# Designing a nanobody against YafY

The target is YafY, a DNA-binding transcriptional regulator from Bacillales. The sequence used here may represent a single domain.

Target sequence: MLRQLQRYLMENRPVEVIYLDRQGQTSKRRLRLHSVDKGYVKAYCYSRRAYRLFALDRILAIAPVSRHA

Starting nanobody: EVQVVESGGGLVQPGGSLRLSCAASGFPPGVSVGFMAWYRQAPGNQHERVAIISLFGAPVYRDSVKGRFTISRDNAKNTGYLQMNSLKSEDTAVYYCATGGENSISSRESDYYWGQGTQVTVSS

The predicted pose of the binder on its target:
């Protein structure tokens, strides 16, 4: 998983994650990863149209964005 | 097919301890378990998540169990554990393990892989 995260970061690939928020709710987030530092991922959040910090320990799943061919 | 099996439940006195296990199997080659979670349901209540551990390893706990319960996982065995200490009568419930593959993108609990449950009873 960590190697995959680093690969997506290096490739500048958009990903989808399942994220556990502070209220204990899970949600799907589409992100473009920018950097990883000290347990956090800085990423552009497409739904918020802004860069945000995501705690690594709250990422439950990660996959590249599926394409409809 | 993916199977999830809980074990380790039982009857214990208040203040006692139990260790629950969650064994996951049947993932396709190259697919690892992404997260493991423990839920519980007492009669007449909705189920609630008590602990979850992400693929990156840091646990998150429900406030009512913090300091008493410890979730962990064994990297090589696709197995998770819930160490339950200082048990109280309010902890009496059926405990369920839930999991998903590391690349399974769904926020719906119905899409997780669930075990059949293991009964924990705390009775004086």
């Amino acid at each position: 998983m960590l190697r995959q995260l680093q690969r997506y970061l290096m490739e500048n690939r958009p990903v989808e994650v399942i994220y556990l928020d502070r209220q204990g709710q899970t949600s799907k987030r589409r992100l473009r990863l920018h950097s990883v530092d000290k347990g956090y991922v800085k990423a552009y959040c497409y739904s918020r149209r802004a860069y945000r910090l995501f705690a690594l320990d709250r990422i439950l799943a990660i996959a590249p964005v599926s394409r409809h061919a | 097919e993916v199977q999830v099996v809980e074990s380790g439940g039982g009857l214990v006195q208040p203040g006692g301890s139990l260790r629950l296990s969650c064994a996951a199997s049947g993932f396709p080659p190259g697919v690892s378990v992404g997260f493991m979670a423990w839920y519980r349901q007492a009669p007449g209540n909705q189920h609630e998540r008590v602990a979850i551990i992400s693929l990156f390893g840091a646990p998150v706990y429900r406030d009512s169990v913090k300091g008493r319960f410890t979730i962990s996982r064994d990297n090589a065995k696709n197995t998770g554990y819930l160490q339950m200490n200082s048990l109280k009568s309010e902890d009496t419930a059926v405990y369920y393990c839930a999991t998903g593959g590391e690349n399974s993108i769904s926020s719906r609990e119905s899409d997780y892989y669930w075990g059949q449950g293991t009964q924990v009873t705390v009775s004086s």

The site spans target strands carrying I18, L20, T26 and L60 to A63, a helical stretch from L56 to R58, and loop residues such as M1. Numbering runs sequentially along each chain rather than following an antibody scheme, and residues belong to the binder unless marked as the target's. Every structure and binding effect described here is computed, not measured.

## CDR3 and CDR2 along the strands and helix

Q: If we build a variant with I to R at position 105, does it beat the starting design?

A: Probably not; they are predicted to be about even. In CDR3, I105 nestles among target E16, V17, I18, K28 and A61 to A63. Arginine keeps the target A63 contact, forms a salt bridge with target E16 and hydrogen-bonds to the backbone of target P64. Polar gains may offset the lost packing. We keep the starting design.

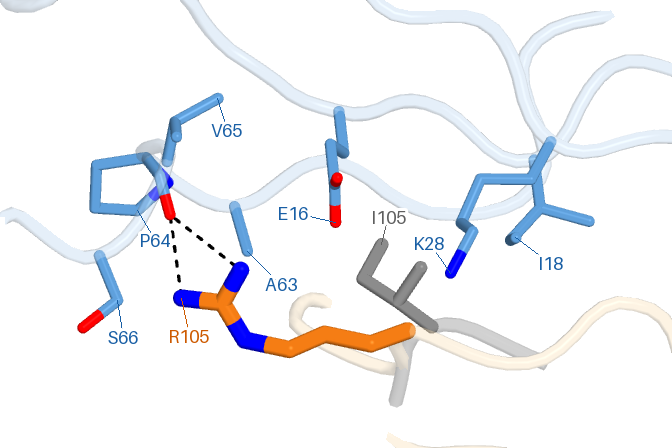
I to R at position 105, with the old side chain gray, the new one orange and target residues, including E16, A63 and P64, blue. Dashes in these pictures mark polar contacts in a single prediction; the text follows the consensus of the predictions, so the two can differ.

Q: Is A to Y at position 58, with S to V at position 104, an upgrade?

A: No, it is modelled as a sidegrade. In CDR2, tyrosine adds target R58 to alanine's contact with target D57, while position 104 only grazes target I18 and A61 either way. Nearby packing rearranges, and S107 loses its backbone hydrogen bond to target T26. Gains and losses may cancel, and neither change is kept.

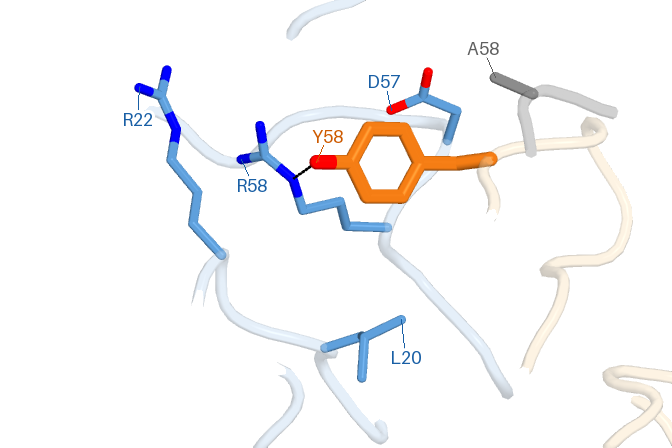
A to Y at position 58, with target D57 and R58.

Q: Are E to M at position 102 and S to L at position 107 tolerated without loss of affinity?

A: Yes, and predicted affinity improves greatly. Like glutamate, M102 touches target M1 and pairs its backbone with that of target I62, but it also reaches target L60 and A61. L107 gives up the hydrogen bond to target T26, stays against target T26 and S27, and adds target I18. Both plausibly bury more nonpolar surface, though we cannot divide the credit. This becomes the best design so far.

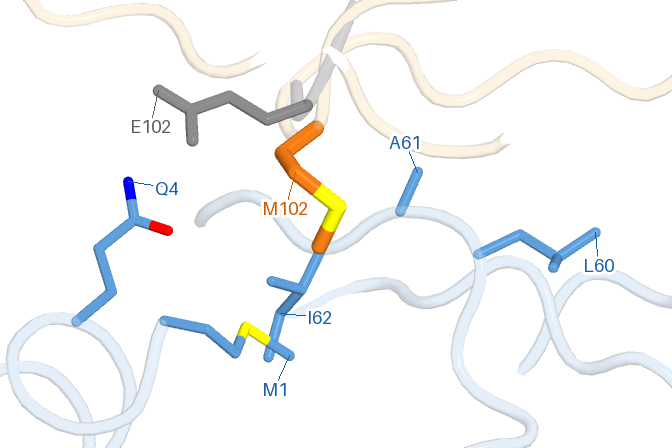
E to M at position 102, with target M1, L60, A61 and I62.

## Around the target's helix and N-terminus

Q: Would S to V at position 54 beat the best design so far?

A: Probably not; it is predicted to fall far short. S54, in CDR2, hydrogen-bonds to the backbone of target D57. With valine, no reliable binding arrangement emerges. Losing the hydroxyl may matter, as may forcing a branched side chain into a tight space.

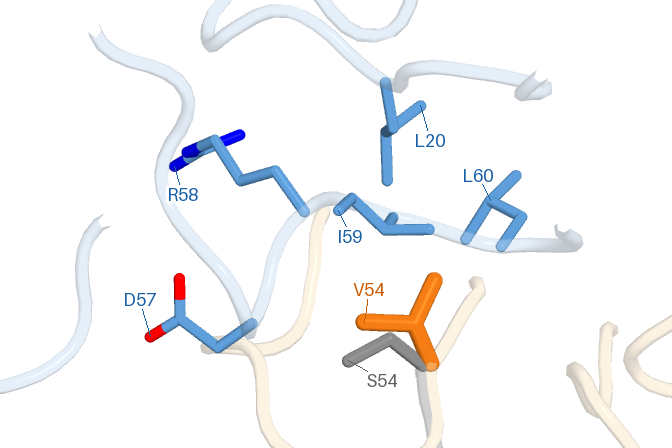
S to V at position 54, overlaid on the earlier pose beside target D57 to L60.

Q: Is F to Y at position 56, with M to V at position 102, an upgrade?

A: No, it is a large predicted downgrade. F56, in CDR2, touches target M1 and D57, whereas tyrosine lies against target M1, L2, L5, L56 and I59. V102 keeps the backbone pairing but loses methionine's packing, and framework residue R49 loses its hydrogen bond to target G24. Those losses may outweigh tyrosine's wider reach, but either change could be responsible.

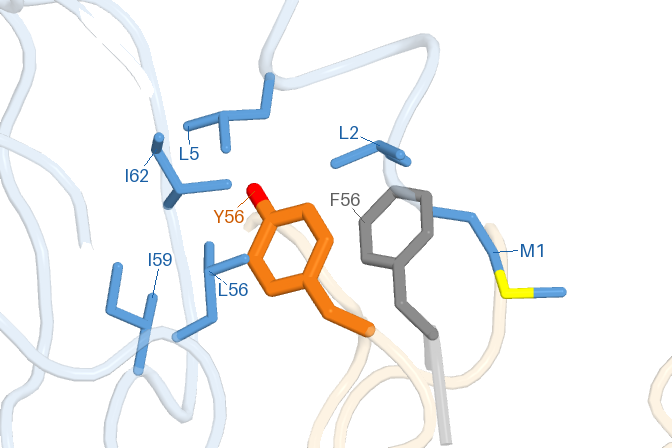
F to Y at position 56, with the old binder overlaid on the new pose near target M1, L2, L5 and L56.

Q: Can the binder take F to N at position 56 and G to Y at position 101 without losing affinity?

A: No, computed affinity drops. Asparagine retains target M1 but not D57, and CDR3 position 101 goes from brushing target A61 to brushing target I18. The binder shifts, gaining some contacts while S54 and A58 both let go of target D57. That looser hold on the helix may explain the drop.

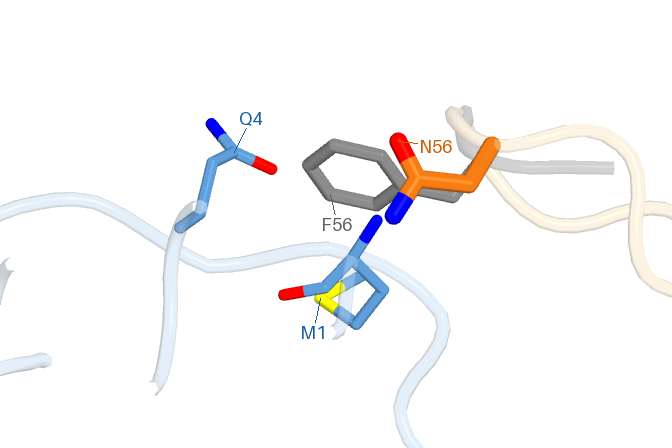
F to N at position 56, with the old binder overlaid on the new pose near target M1 and Q4.

Q: Suppose we make S to T at position 54 and F to P at position 56. Does that variant come out ahead?

A: Probably not; it is expected to trail far behind. Threonine preserves the hydrogen bond and rests against target D57. Proline keeps target D57 but loses target M1, and M102 slips off target L60. Extra bulk at 54 or proline's backbone constraint could be responsible; retaining the hydrogen bond is evidently not enough.

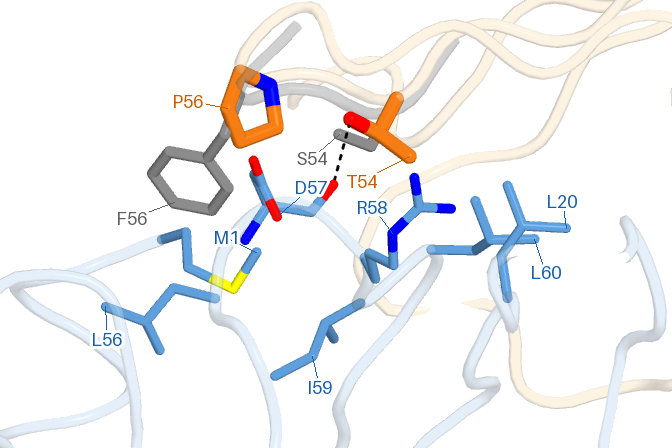
S to T at position 54 and F to P at position 56, with target M1, D57 and L60.

Q: Is F to L at position 56 an upgrade?

A: Yes, it is a predicted upgrade. Leucine keeps the contacts with target M1 and D57 and adds the target's own L56, while binder V60 gains target G24. A smaller, still hydrophobic side chain seems to fit this corner better. The change joins M102 and L107 in the best design so far.

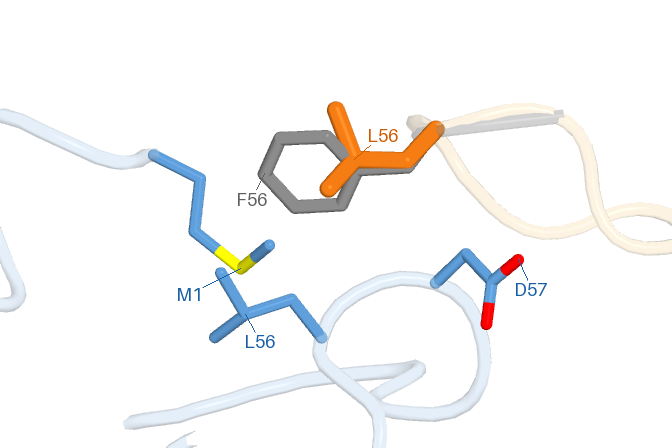
F to L at position 56, with target M1, L56 and D57.

## CDR3 against the target's C-terminal strand

Q: Does affinity hold with M to E at position 102 and S to R at position 104?

A: No, modelled affinity falls. Glutamate keeps the backbone pairing and the target M1 contact, even adding a hydrogen bond there, but leaves target L60 and A61. Arginine, like serine, merely skims target I18 and A61. Lost nonpolar packing is a plausible cause, although arginine's effect is not isolated.

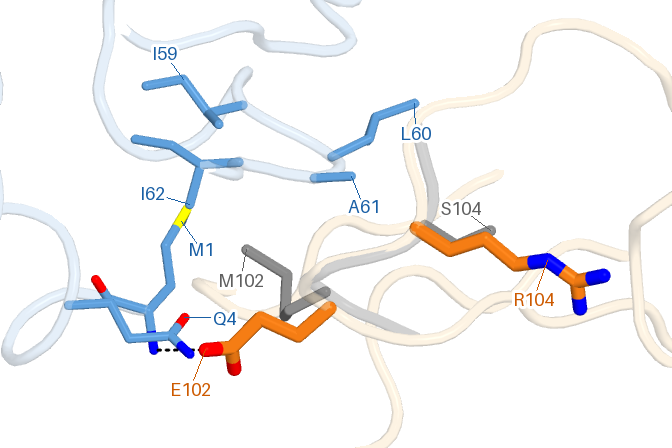
M to E at position 102 and S to R at position 104, with target M1, L60 and A61.

Q: Would M to A at position 102, with I to Y at position 105, bind better than the best design so far?

A: Probably not; the prediction is far worse, with no dependable placement of the binder. Alanine is probably too short to cover target M1, L60 and A61 as methionine does. Tyrosine may also be too large for isoleucine's place between the target strands.

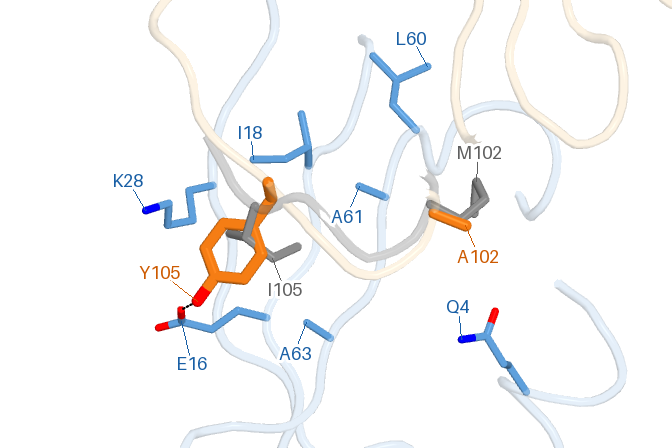
I to Y at position 105 and M to A at position 102, with target I18, K28, L60 and A61.

Q: Is S to H at position 54, with M to W at position 102, an upgrade?

A: No, it is computed to be a steep downgrade, and the binding geometry is uncertain. Rings replace both the small serine beside target D57 and the flexible methionine beside target L60. Either might crowd the interface.

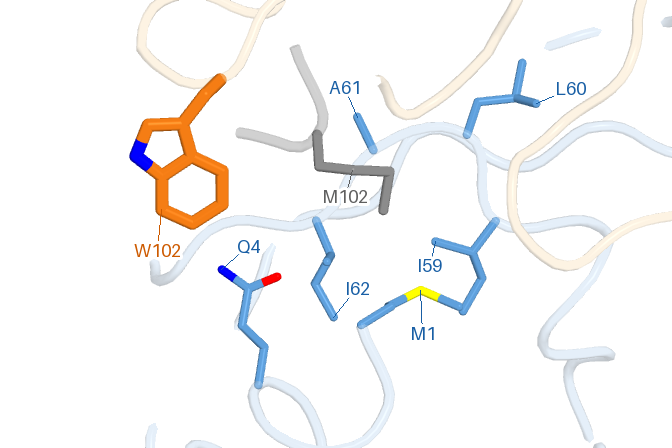
M to W at position 102, overlaid on the earlier pose near target M1, L60 and I62.

Q: Are N to R at position 103 and I to Q at position 105 tolerated?

A: No, predicted affinity falls sharply, and no trustworthy complex emerges. N103 makes only glancing contact with target I62 and A63, whereas I105 is well surrounded. That makes polar glutamine the likelier culprit, though this pair cannot prove it.

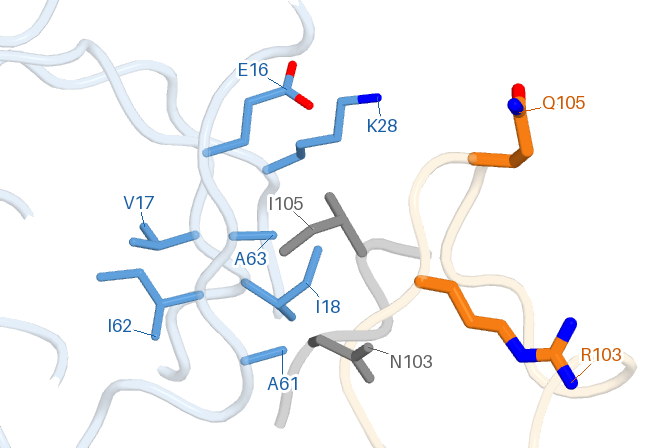
I to Q at position 105 and N to R at position 103, overlaid on the earlier pose near target I18, I62 and A63.

## Across the binding face

Q: If we build A to V at position 58, does it outdo the best design so far?

A: Probably not; it is predicted to fall short. Valine keeps alanine's contact with target D57 and adds target R58, while L107 loses a contact it has by now with target K28. These small differences do not clearly explain the decline.

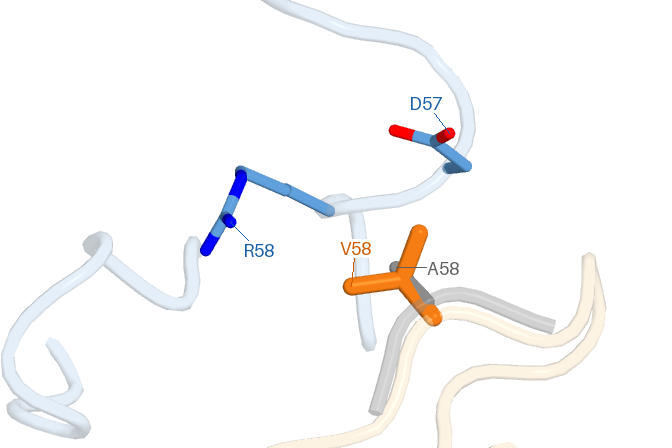
A to V at position 58, with target D57 and R58.

Q: Is F to K at position 35, with L to S at position 107, an upgrade?

A: No, it is a major predicted downgrade, leaving the binder's position unresolved. F35, in CDR1, normally leans on target L60, and L107 covers target I18 and T26 to K28. Charged and polar replacements probably weaken this packing, but their separate costs are unknown.

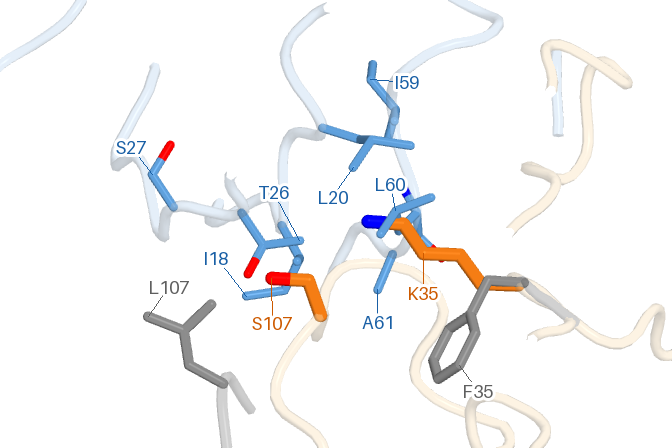
L to S at position 107 and F to K at position 35, overlaid on the earlier pose near target I18, T26 and L60.

Q: Is I to E at position 105 tolerated without loss of affinity?

A: No, the expected loss is large, and no convincing complex forms. Glutamate would bring a negative charge into isoleucine's largely nonpolar seat, close to target E16. Repulsion could explain why it fares poorly where arginine, which pairs with that residue, breaks even in the starting design.

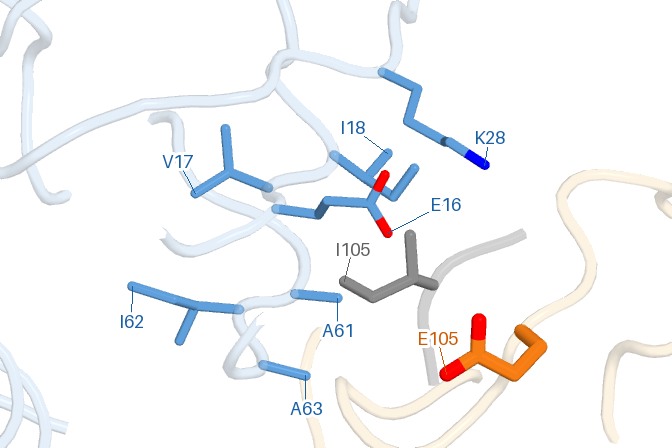
I to E at position 105, overlaid on the earlier pose near target E16, I18 and K28.

Q: Would S to H at position 54, on its own, beat the best design so far?

A: Probably not; it is modelled as far weaker, without a settled binding arrangement. Histidine probably cannot fit where serine meets the backbone of target D57. This change alone could account for the earlier result with tryptophan at 102, so tryptophan's own effect remains unknown.

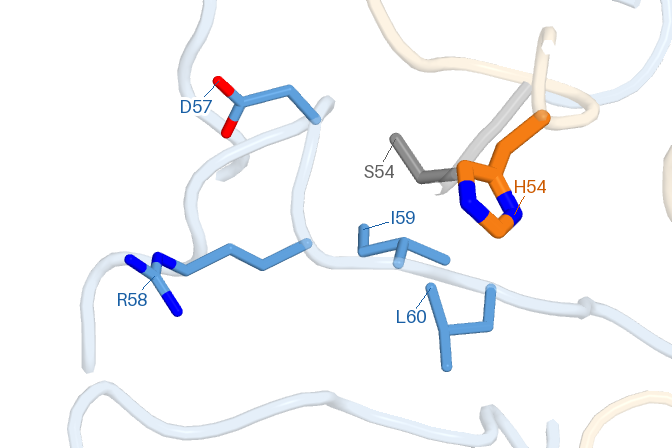
S to H at position 54, with target D57 to L60.

Q: Is P to T at position 59 an upgrade?

A: Yes, the prediction improves, and the change is kept. This CDR2 proline has no consistent target contact, and threonine only brushes target R58, so direct contacts explain little. Replacing proline may let the loop settle more comfortably.

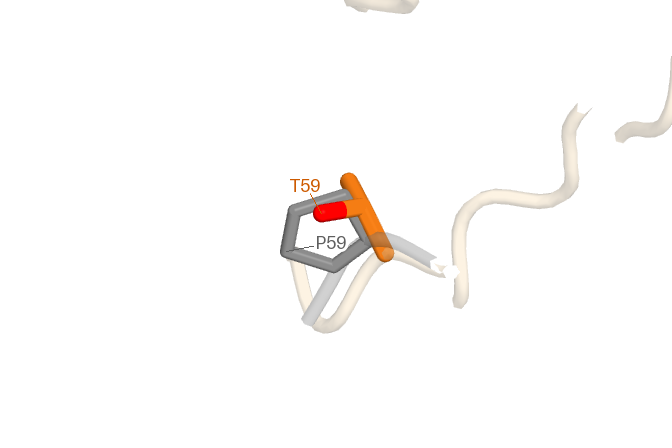
P to T at position 59, with no target residue close enough to be drawn.

## The whole interface

The best design overall carries L56, T59, M102 and L107. It is predicted to bind far better than the start, with a confidently modelled interface.

Final sequence: EVQVVESGGGLVQPGGSLRLSCAASGFPPGVSVGFMAWYRQAPGNQHERVAIISLLGATVYRDSVKGRFTISRDNAKNTGYLQMNSLKSEDTAVYYCATGGMNSISLRESDYYWGQGTQVTVSS

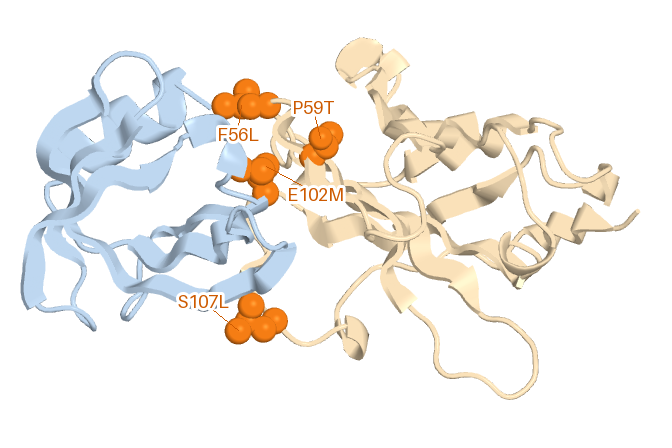
The final complex, with the target pale blue, the binder pale orange and side chains that differ from the start as orange spheres.

What does this target want from a binder? Along its strands, the predictions favor nonpolar side chains in CDR3: methionine at 102 over target M1, L60 and A61, isoleucine at 105 between the strands, and leucine at 107 against target I18. Backbone pairing with target I62 accompanies that packing, with F35, R49, I52 and V60 supplying further contacts.

Near the target's helix, they favor a close fit from CDR2: a small, hydrogen-bonding serine at 54, leucine at 56, alanine at 58 and threonine rather than proline at 59. They argue against larger residues at 54, valine at 58 and negative charge at 105. Less certainly, because the changes come in pairs, they also discourage short or charged residues at 102, glutamine or tyrosine at 105, and polar replacements at 35 and 107.